Designing a nanobody against a RelE/ParE family toxin

The target, a type II toxin-antitoxin system RelE/ParE family toxin from Planomonospora (possibly one domain of it): MARYTVFLDHEAALAASAMPDRVLKEIVSVLGTLAEDPYPGSDMLDPEGPQTERLVVGESVVMTLVINESAHEINVLGVIWTG

The starting nanobody, numbered sequentially rather than by an antibody scheme: QVQLVESGGGSVQAGGSLRLSCAASGNIRIVLTIGWFRQAPGKEREGVAALIRGDDQKYYADSVKGRFTVSLDNAKNTVYLQMNSLKPEDTALYYCAAGHGFSLGGWPPASLYSYWGQGTQVTVSA

Predicted starting complex, target first:
């Protein structure tokens, strides 16, 4: 499988920077798994929207992603710590 | 926003060791990948070692595996590059770099790194 490079946009990076280290570890672990194949481990953000816009629900986080297939990049647009 | 300052370079004979330091300041929590690059005269800059905050795995160029070790001291916001069994071909200007993303299982592209240091010279004589 092609490997994806993961980028956090500015707002996502800023949000992650404010979270506990244990939450950061979860974020990196989940995104690392998605970097191998981002589709099986995520849901479409909008069922009627583009397949490349994804929602990821983890144990402590919810993330929104956009996949750039031509560049093999995953762009993290948002990260929310659920508690 | 993030500043990186390298230190610890110098001259050493082949077979020797050096430890480079990269001190980070500013909003350092926004970076996920911190890496070391090097550039020898007349050659292109190449990746040497990298680590990802939140991941235990480290990444190395084939030419330095087993000889170089990258590590992070979170309390001091400092990344180290321990260089053992140095060879003349390790002579280069060594840079610290950091970015907001990561790549697993492969070398991160240079575009991943948003912040770069000024570099520290390492010279290894035969």
């Amino acid at each position: 499988m092609a490997r994806y490079t993961v980028f956090l946009d500015h707002e996502a990076a800023l949000a992650a920077s404010a979270m506990p280290d244990r939450v950061l570890k979860e974020i990196v672990s989940v995104l690392g798994t998605l970097a191998e194949d981002p589709y099986p481990g995520s849901d479409m953000l909008d069922p009627e929207g583009p397949q490349t816009e994804r929602l990821v629900v983890g144990e402590s986080v919810v993330m929104t992603l956009v996949i750039n297939e031509s560049a093999h990049e995953i762009n993290v647009l948002g990260v929310i710590w659920t508690g | 926003q993030v500043q990186l300052v390298e230190s610890g370079g110098g001259s050493v004979q082949a077979g020797g060791s050096l430890r480079l330091s990269c001190a980070a300041s500013g909003n350092i929590r926004i970076v996920l990948t911190i890496g070391w690059f090097r550039q020898a005269p007349g050659k292109e800059r190449e990746g040497v070692a990298a680590l990802i905050r939140g991941d235990d795995q480290k990444y190395y160029a084939d030419s330095v595996k087993g000889r170089f070790t990258v590590s992070l001291d979170n309390a001091k916001n400092t990344v180290y590059l321990q260089m053992n069994s140095l060879k003349p071909e390790d002579t280069a200007l060594y840079y610290c770099a950091a970015g907001h993303g990561f790549s697993l299982g492969g070398w991160p592209p240079a575009s991943l790194y948003s912040y770069w240091g000024q570099g520290t010279q390492v010279t290894v004589s035969a």

The site combines a strand of the target, Tyr4 to Leu8, with helical residues including Ala13, Leu24, Val28 and Leu31. Of the nanobody's three binding loops, CDR1 reaches the region from Leu8 to Leu24 on the target, CDR2 rests on the target's Leu24 and Val28, and CDR3 lies along the strand. All structures and shifts in binding here are computed, not measured.

Q: What do G54L in CDR2 and H100L and F102I in CDR3 do together?

A: Predicted affinity holds steady, so the starting design remains the current lead. Leu54 adds packing on target Leu24 and Lys25, and Leu100 trades contact with target Ala13 for a backbone hydrogen bond to target Leu8. Ile102 keeps the backbone bond to target Val6 but packs only on target Leu31, where phenylalanine reached further. Gains and losses may cancel.

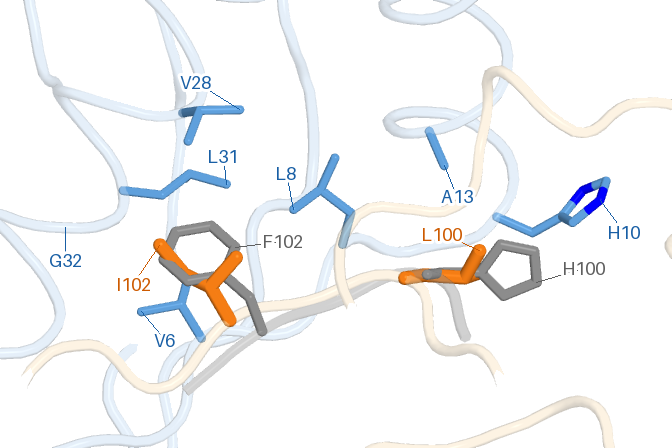
F102I and H100L near target Val6, Leu8 and Leu31, with old side chains gray, new ones orange and target residues blue. Throughout, dashed lines are the polar contacts of just the one model drawn; the discussion ignores those that don't recur across predictions.

Q: How does the design fare with L32G in CDR1 and I52T in CDR2?

A: Predicted affinity falls, and both are discarded. The binder's Leu32 covered target Leu8 and Leu24, and its Ile52 covered target Val28. Neither replacement keeps a steady contact, probably because glycine and threonine offer too little hydrophobic surface.

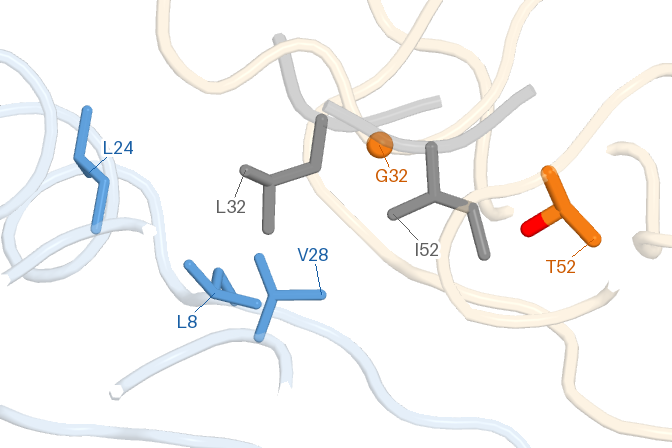
L32G and I52T beside target Leu8, Leu24 and Val28.

Q: What about L32P in CDR1 with H100R and G101Y in CDR3?

A: Predicted affinity falls sharply, with no reliable bound structure, so the current lead stands. Proline restricts the backbone, while arginine and tyrosine add bulk near target Ala13 and the strand. Any of these could be responsible.

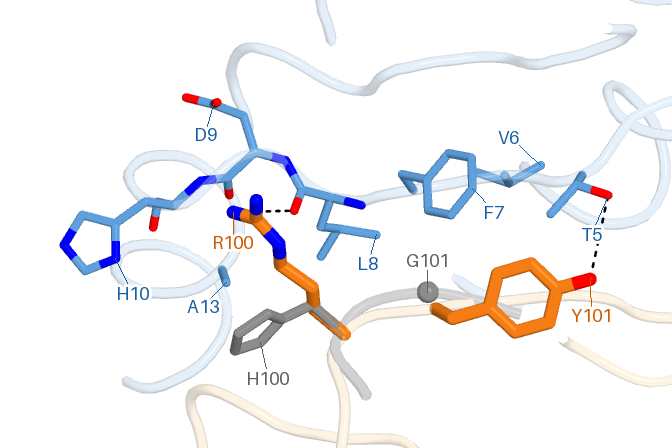
H100R and G101Y near target Val6, Phe7, Leu8 and Ala13.

Q: Next come L32N in CDR1 and G105W in CDR3. What follows?

A: A large fall in predicted affinity rules the pair out, and the binder's placement is uncertain. Asparagine puts a polar group where leucine met hydrophobic residues. Tryptophan may also crowd the spot where Gly105 grazed target Arg3.

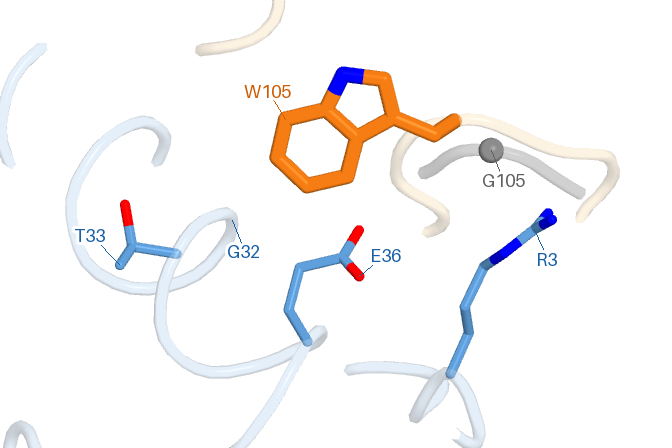
G105W near target Arg3 and Glu36, with the variant overlaid on the earlier design's pose.

Q: What happens with I52V in CDR2 plus F102D and L104W in CDR3?

A: Predicted affinity falls steeply, no dependable pose emerges, and none is kept. Phe102 sat among target Val6, Val28 and Leu31, where burying aspartate's charge would be costly. That is a plausible cause, but the shorter Val52 and bulkier Trp104 may contribute.

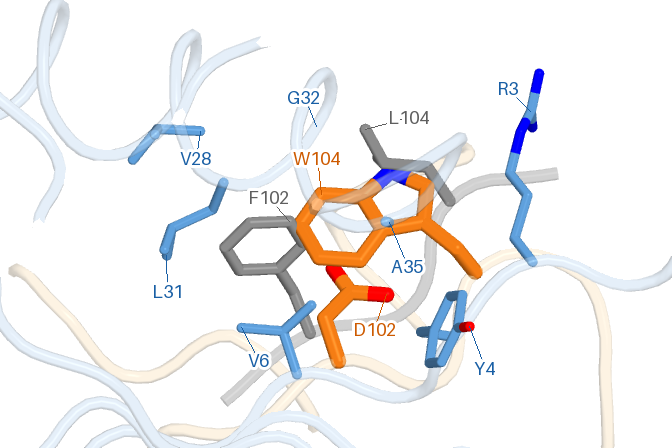
L104W and F102D near target Tyr4, Val6, Val28 and Leu31.

Q: What does D55L in CDR2 do alone?

A: Predicted affinity is essentially unchanged, and the current lead stays. Asp55 only brushed target Val28, and leucine finds no steady partner. Contacts shuffle elsewhere, mostly in CDR1, without net benefit.

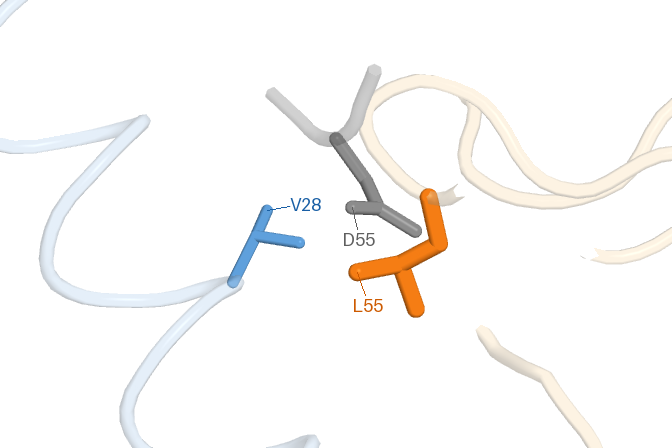
D55L beside target Val28.

Q: And D55L combined with F102I and G106R in CDR3?

A: Predicted affinity rises, and this becomes the current lead. Arg106 hydrogen-bonds to the backbone of target His72, where glycine had no steady contact. Ile102 holds target Val6 and Leu31, Leu55 stays unengaged, and His100 gains a backbone bond to target Leu8. Arginine's reach is an appealing explanation, but this round does not isolate it.

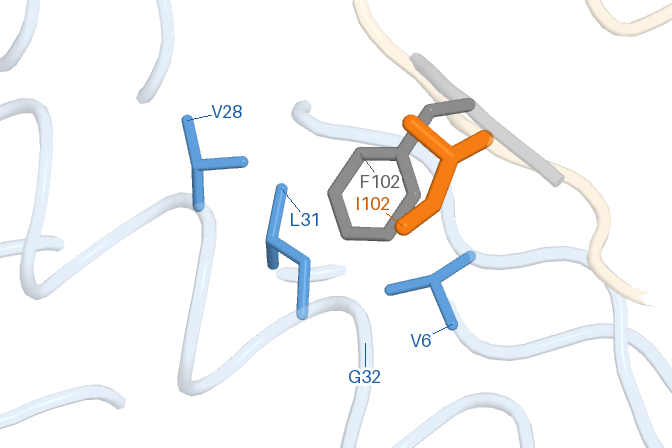
F102I among target Val6, Val28, Leu31 and Gly32.

Q: What comes of I30L in CDR1 with S111R in CDR3?

A: Predicted affinity rises, so both join the current lead. Where Ser111 hardly reached the target, Arg111 packs on target Phe7 and forms a salt bridge with target Glu73, matching a long, positive side chain to an aromatic ring and an acid. Leu30 keeps target Leu8 and Ala16, exchanging Ala13 and Ser17 for Leu24. The binder's Leu104 also gains a backbone bond to target Tyr4.

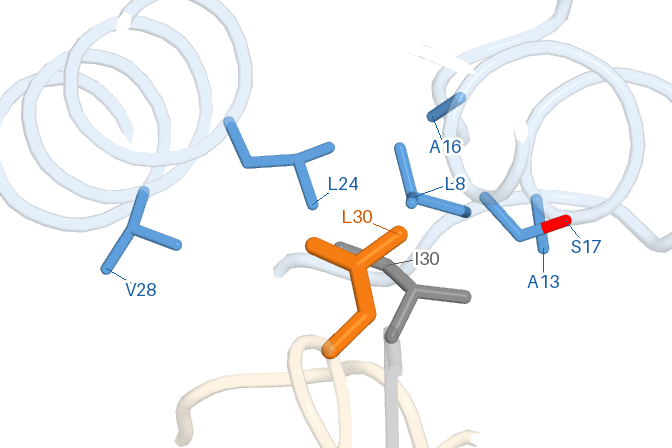
I30L near target Leu8, Ala13, Ala16 and Leu24.

Q: How do N27L in CDR1 and S103L and L104I in CDR3 turn out?

A: Predicted affinity falls a long way, with no trustworthy pose, and the set is dropped. Asn27 had little contact to lose. Leucine cannot replace Ser103's hydroxyl, a likely partner in its hydrogen bond to target Thr5, and isoleucine's branching may disturb the fit Leu104 had against target Arg3, Ala35 and Glu36.

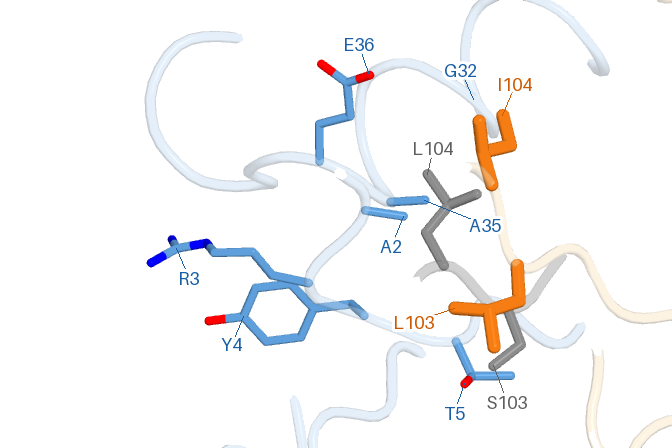
L104I and S103L near target Arg3, Thr5, Ala35 and Glu36.

Q: What is the effect of H100L, I102D and R111L, all in CDR3?

A: The current lead stays, as predicted affinity falls heavily and the pose becomes doubtful. Aspartate again brings charge to the position facing target Leu31, and Leu111 cannot pair with target Glu73. Either could hurt, as could losing His100's packing on target Leu8 and Ala13.

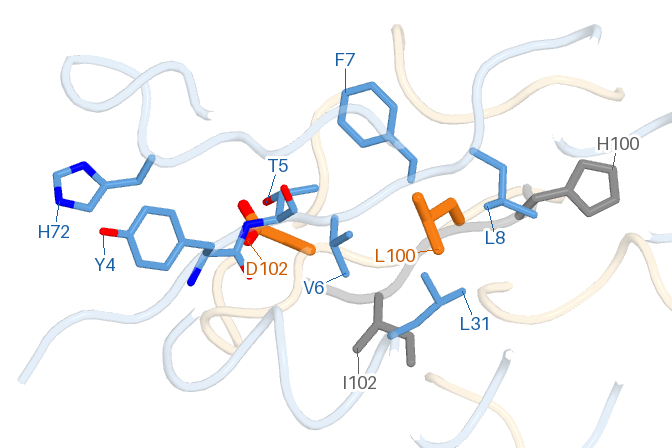
H100L and I102D near target Val6, Leu8 and Leu31, with the variant superimposed on the earlier design's pose.

Q: What if R111S alone restores the original serine?

A: Predicted affinity falls sharply, so arginine stays. Serine loses the salt bridge to target Glu73 and only skims target Phe7, while His100 loses its packing on target Leu8. Since Leu30 is still present, this suggests that Arg111 supplied much of their joint gain.

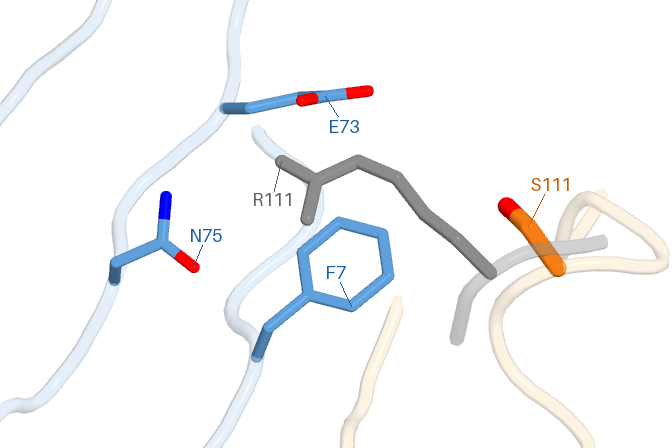
R111S beside target Phe7, Glu73 and Asn75.

Q: Where do L32G in CDR1 and G105A and R106Y in CDR3 take the design?

A: Predicted affinity falls far below the current lead's, without a credible pose, and all are rejected. The binder's Leu32 had been packing on target Val28. Its Arg106 had been bonding to the backbone of target Arg3 and packing on target Tyr4 and His72. Losing these contacts, or glycine's flexibility at 105, could explain the result.

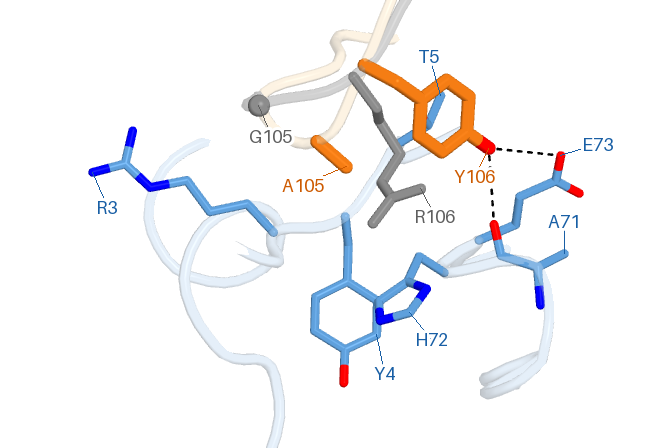
R106Y and G105A near target Arg3, Tyr4 and His72.

Q: What does R29Y in CDR1 do by itself?

A: It brings a large fall in predicted affinity and is not adopted. Tyrosine still packs on target Leu24, but arginine's salt bridge to target Asp21 and hydrogen bonds to the backbone of target Ser17 and Met19 vanish. This pocket apparently calls for positive charge and several hydrogen-bond donors.

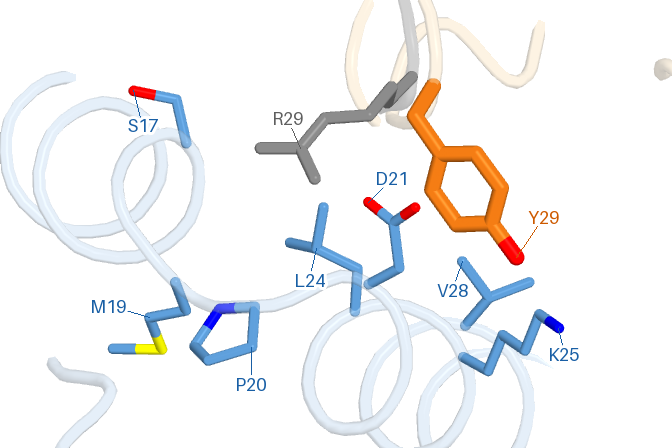
R29Y near target Ser17, Met19, Asp21 and Leu24.

Q: How about G99A in CDR3?

A: Predicted affinity rises, making this the current lead. Neither residue touches the target steadily, so direct contacts do not explain it. Alanine may steady the loop: Ile102 gains packing on target Ala35 and Leu112 on target Thr5, although His100 loses its backbone bond to target Leu8.

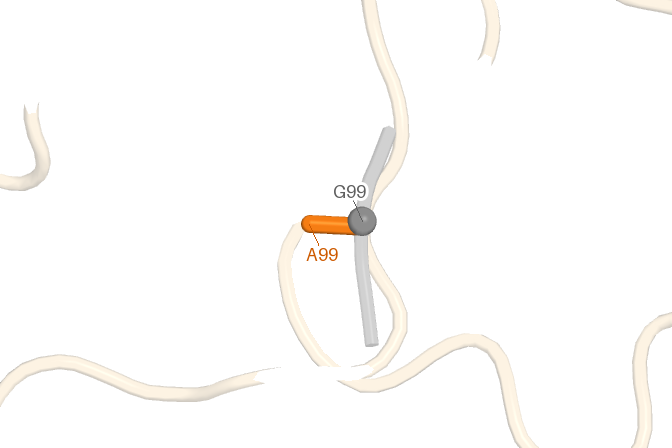
G99A, with no target residue close enough to be drawn.

Q: What results from L30A in CDR1 with H100L and G101A in CDR3?

A: Predicted affinity falls steeply, the binder cannot be placed with confidence, and nothing is retained. Alanine lacks Leu30's reach toward target Ala16 and Leu24. Replacing His100, or adding a methyl group at 101 beside the target strand, may compound the loss.

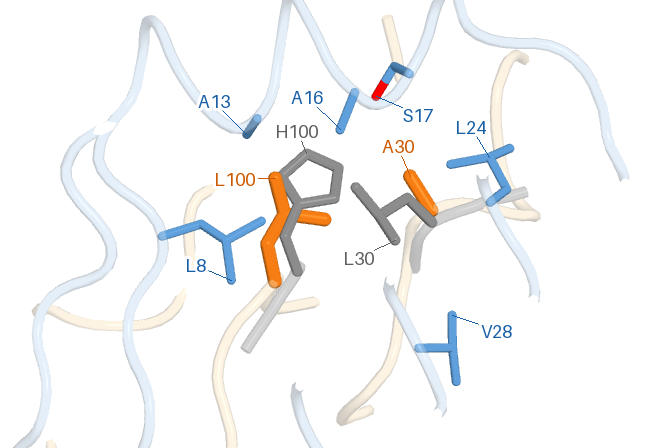
L30A and H100L near target Leu8, Ala16 and Leu24, with the variant laid over the earlier design's pose.

Q: And L30A with H100L, leaving Gly101 in place?

A: Predicted affinity again falls sharply, so the current lead stands, and G101A is not needed for such a loss. Both new side chains pack only on target Ala13, giving up target Ala16, Leu24 and Leu8. Leu104 also loses its backbone bond to target Tyr4. H100L was tolerated in the first round, which casts suspicion on L30A, though the surrounding residues differ.

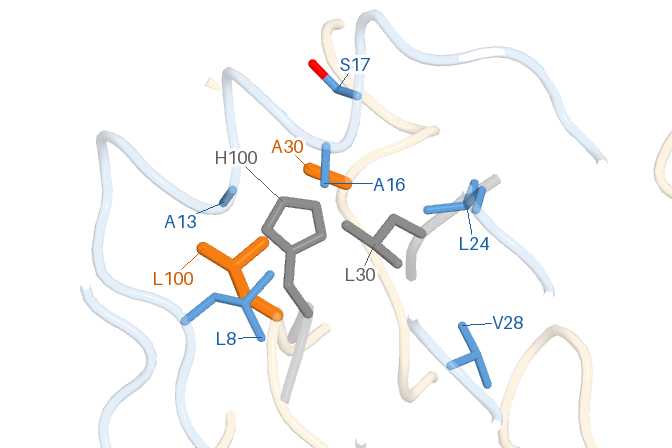
L30A and H100L near target Leu8, Ala13, Ala16 and Leu24.

The best design overall carries I30L, D55L, G99A, F102I, G106R and S111R. Its predicted affinity is far above the starting design's, and its interface is modelled with confidence.

Its sequence: QVQLVESGGGSVQAGGSLRLSCAASGNIRLVLTIGWFRQAPGKEREGVAALIRGLDQKYYADSVKGRFTVSLDNAKNTVYLQMNSLKPEDTALYYCAAAHGISLGRWPPARLYSYWGQGTQVTVSA

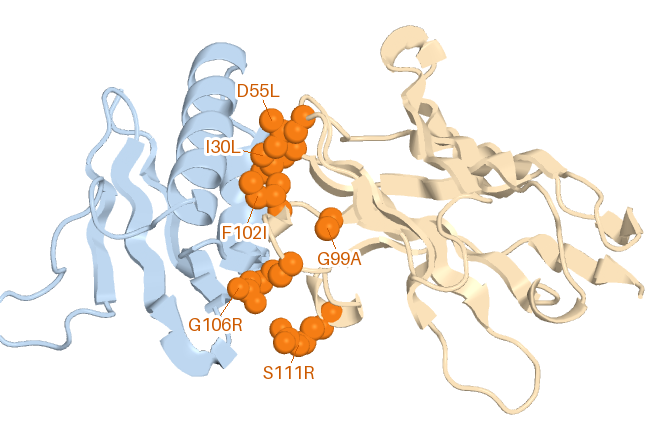
The whole final complex, with the target pale blue, the binder pale orange and side chains that differ from the start as orange spheres.

For this target, the predictions favor a hydrophobic center flanked by arginines. The clearest evidence supports binder Arg29 against target Asp21 and nearby backbone, and Arg111 against target Glu73 and Phe7. Arg106 looks useful too, but is never tested alone.

In the center, they favor leucine or isoleucine at binder position 30, leucine at 32, and isoleucine or phenylalanine at 102. CDR3 follows the target strand through backbone bonds from Ile102 and Leu104, supported by His100, Ser103, Pro109 and Leu112. Alanine is preferred to glycine at 99, despite making no steady contact.

The predictions argue against removing Arg29 or Arg111. More tentatively, since these changes come in groups, they disfavor shrinking binder positions 30 or 32, putting an acid at 102, and enlarging Gly101, Ser103 or Gly105.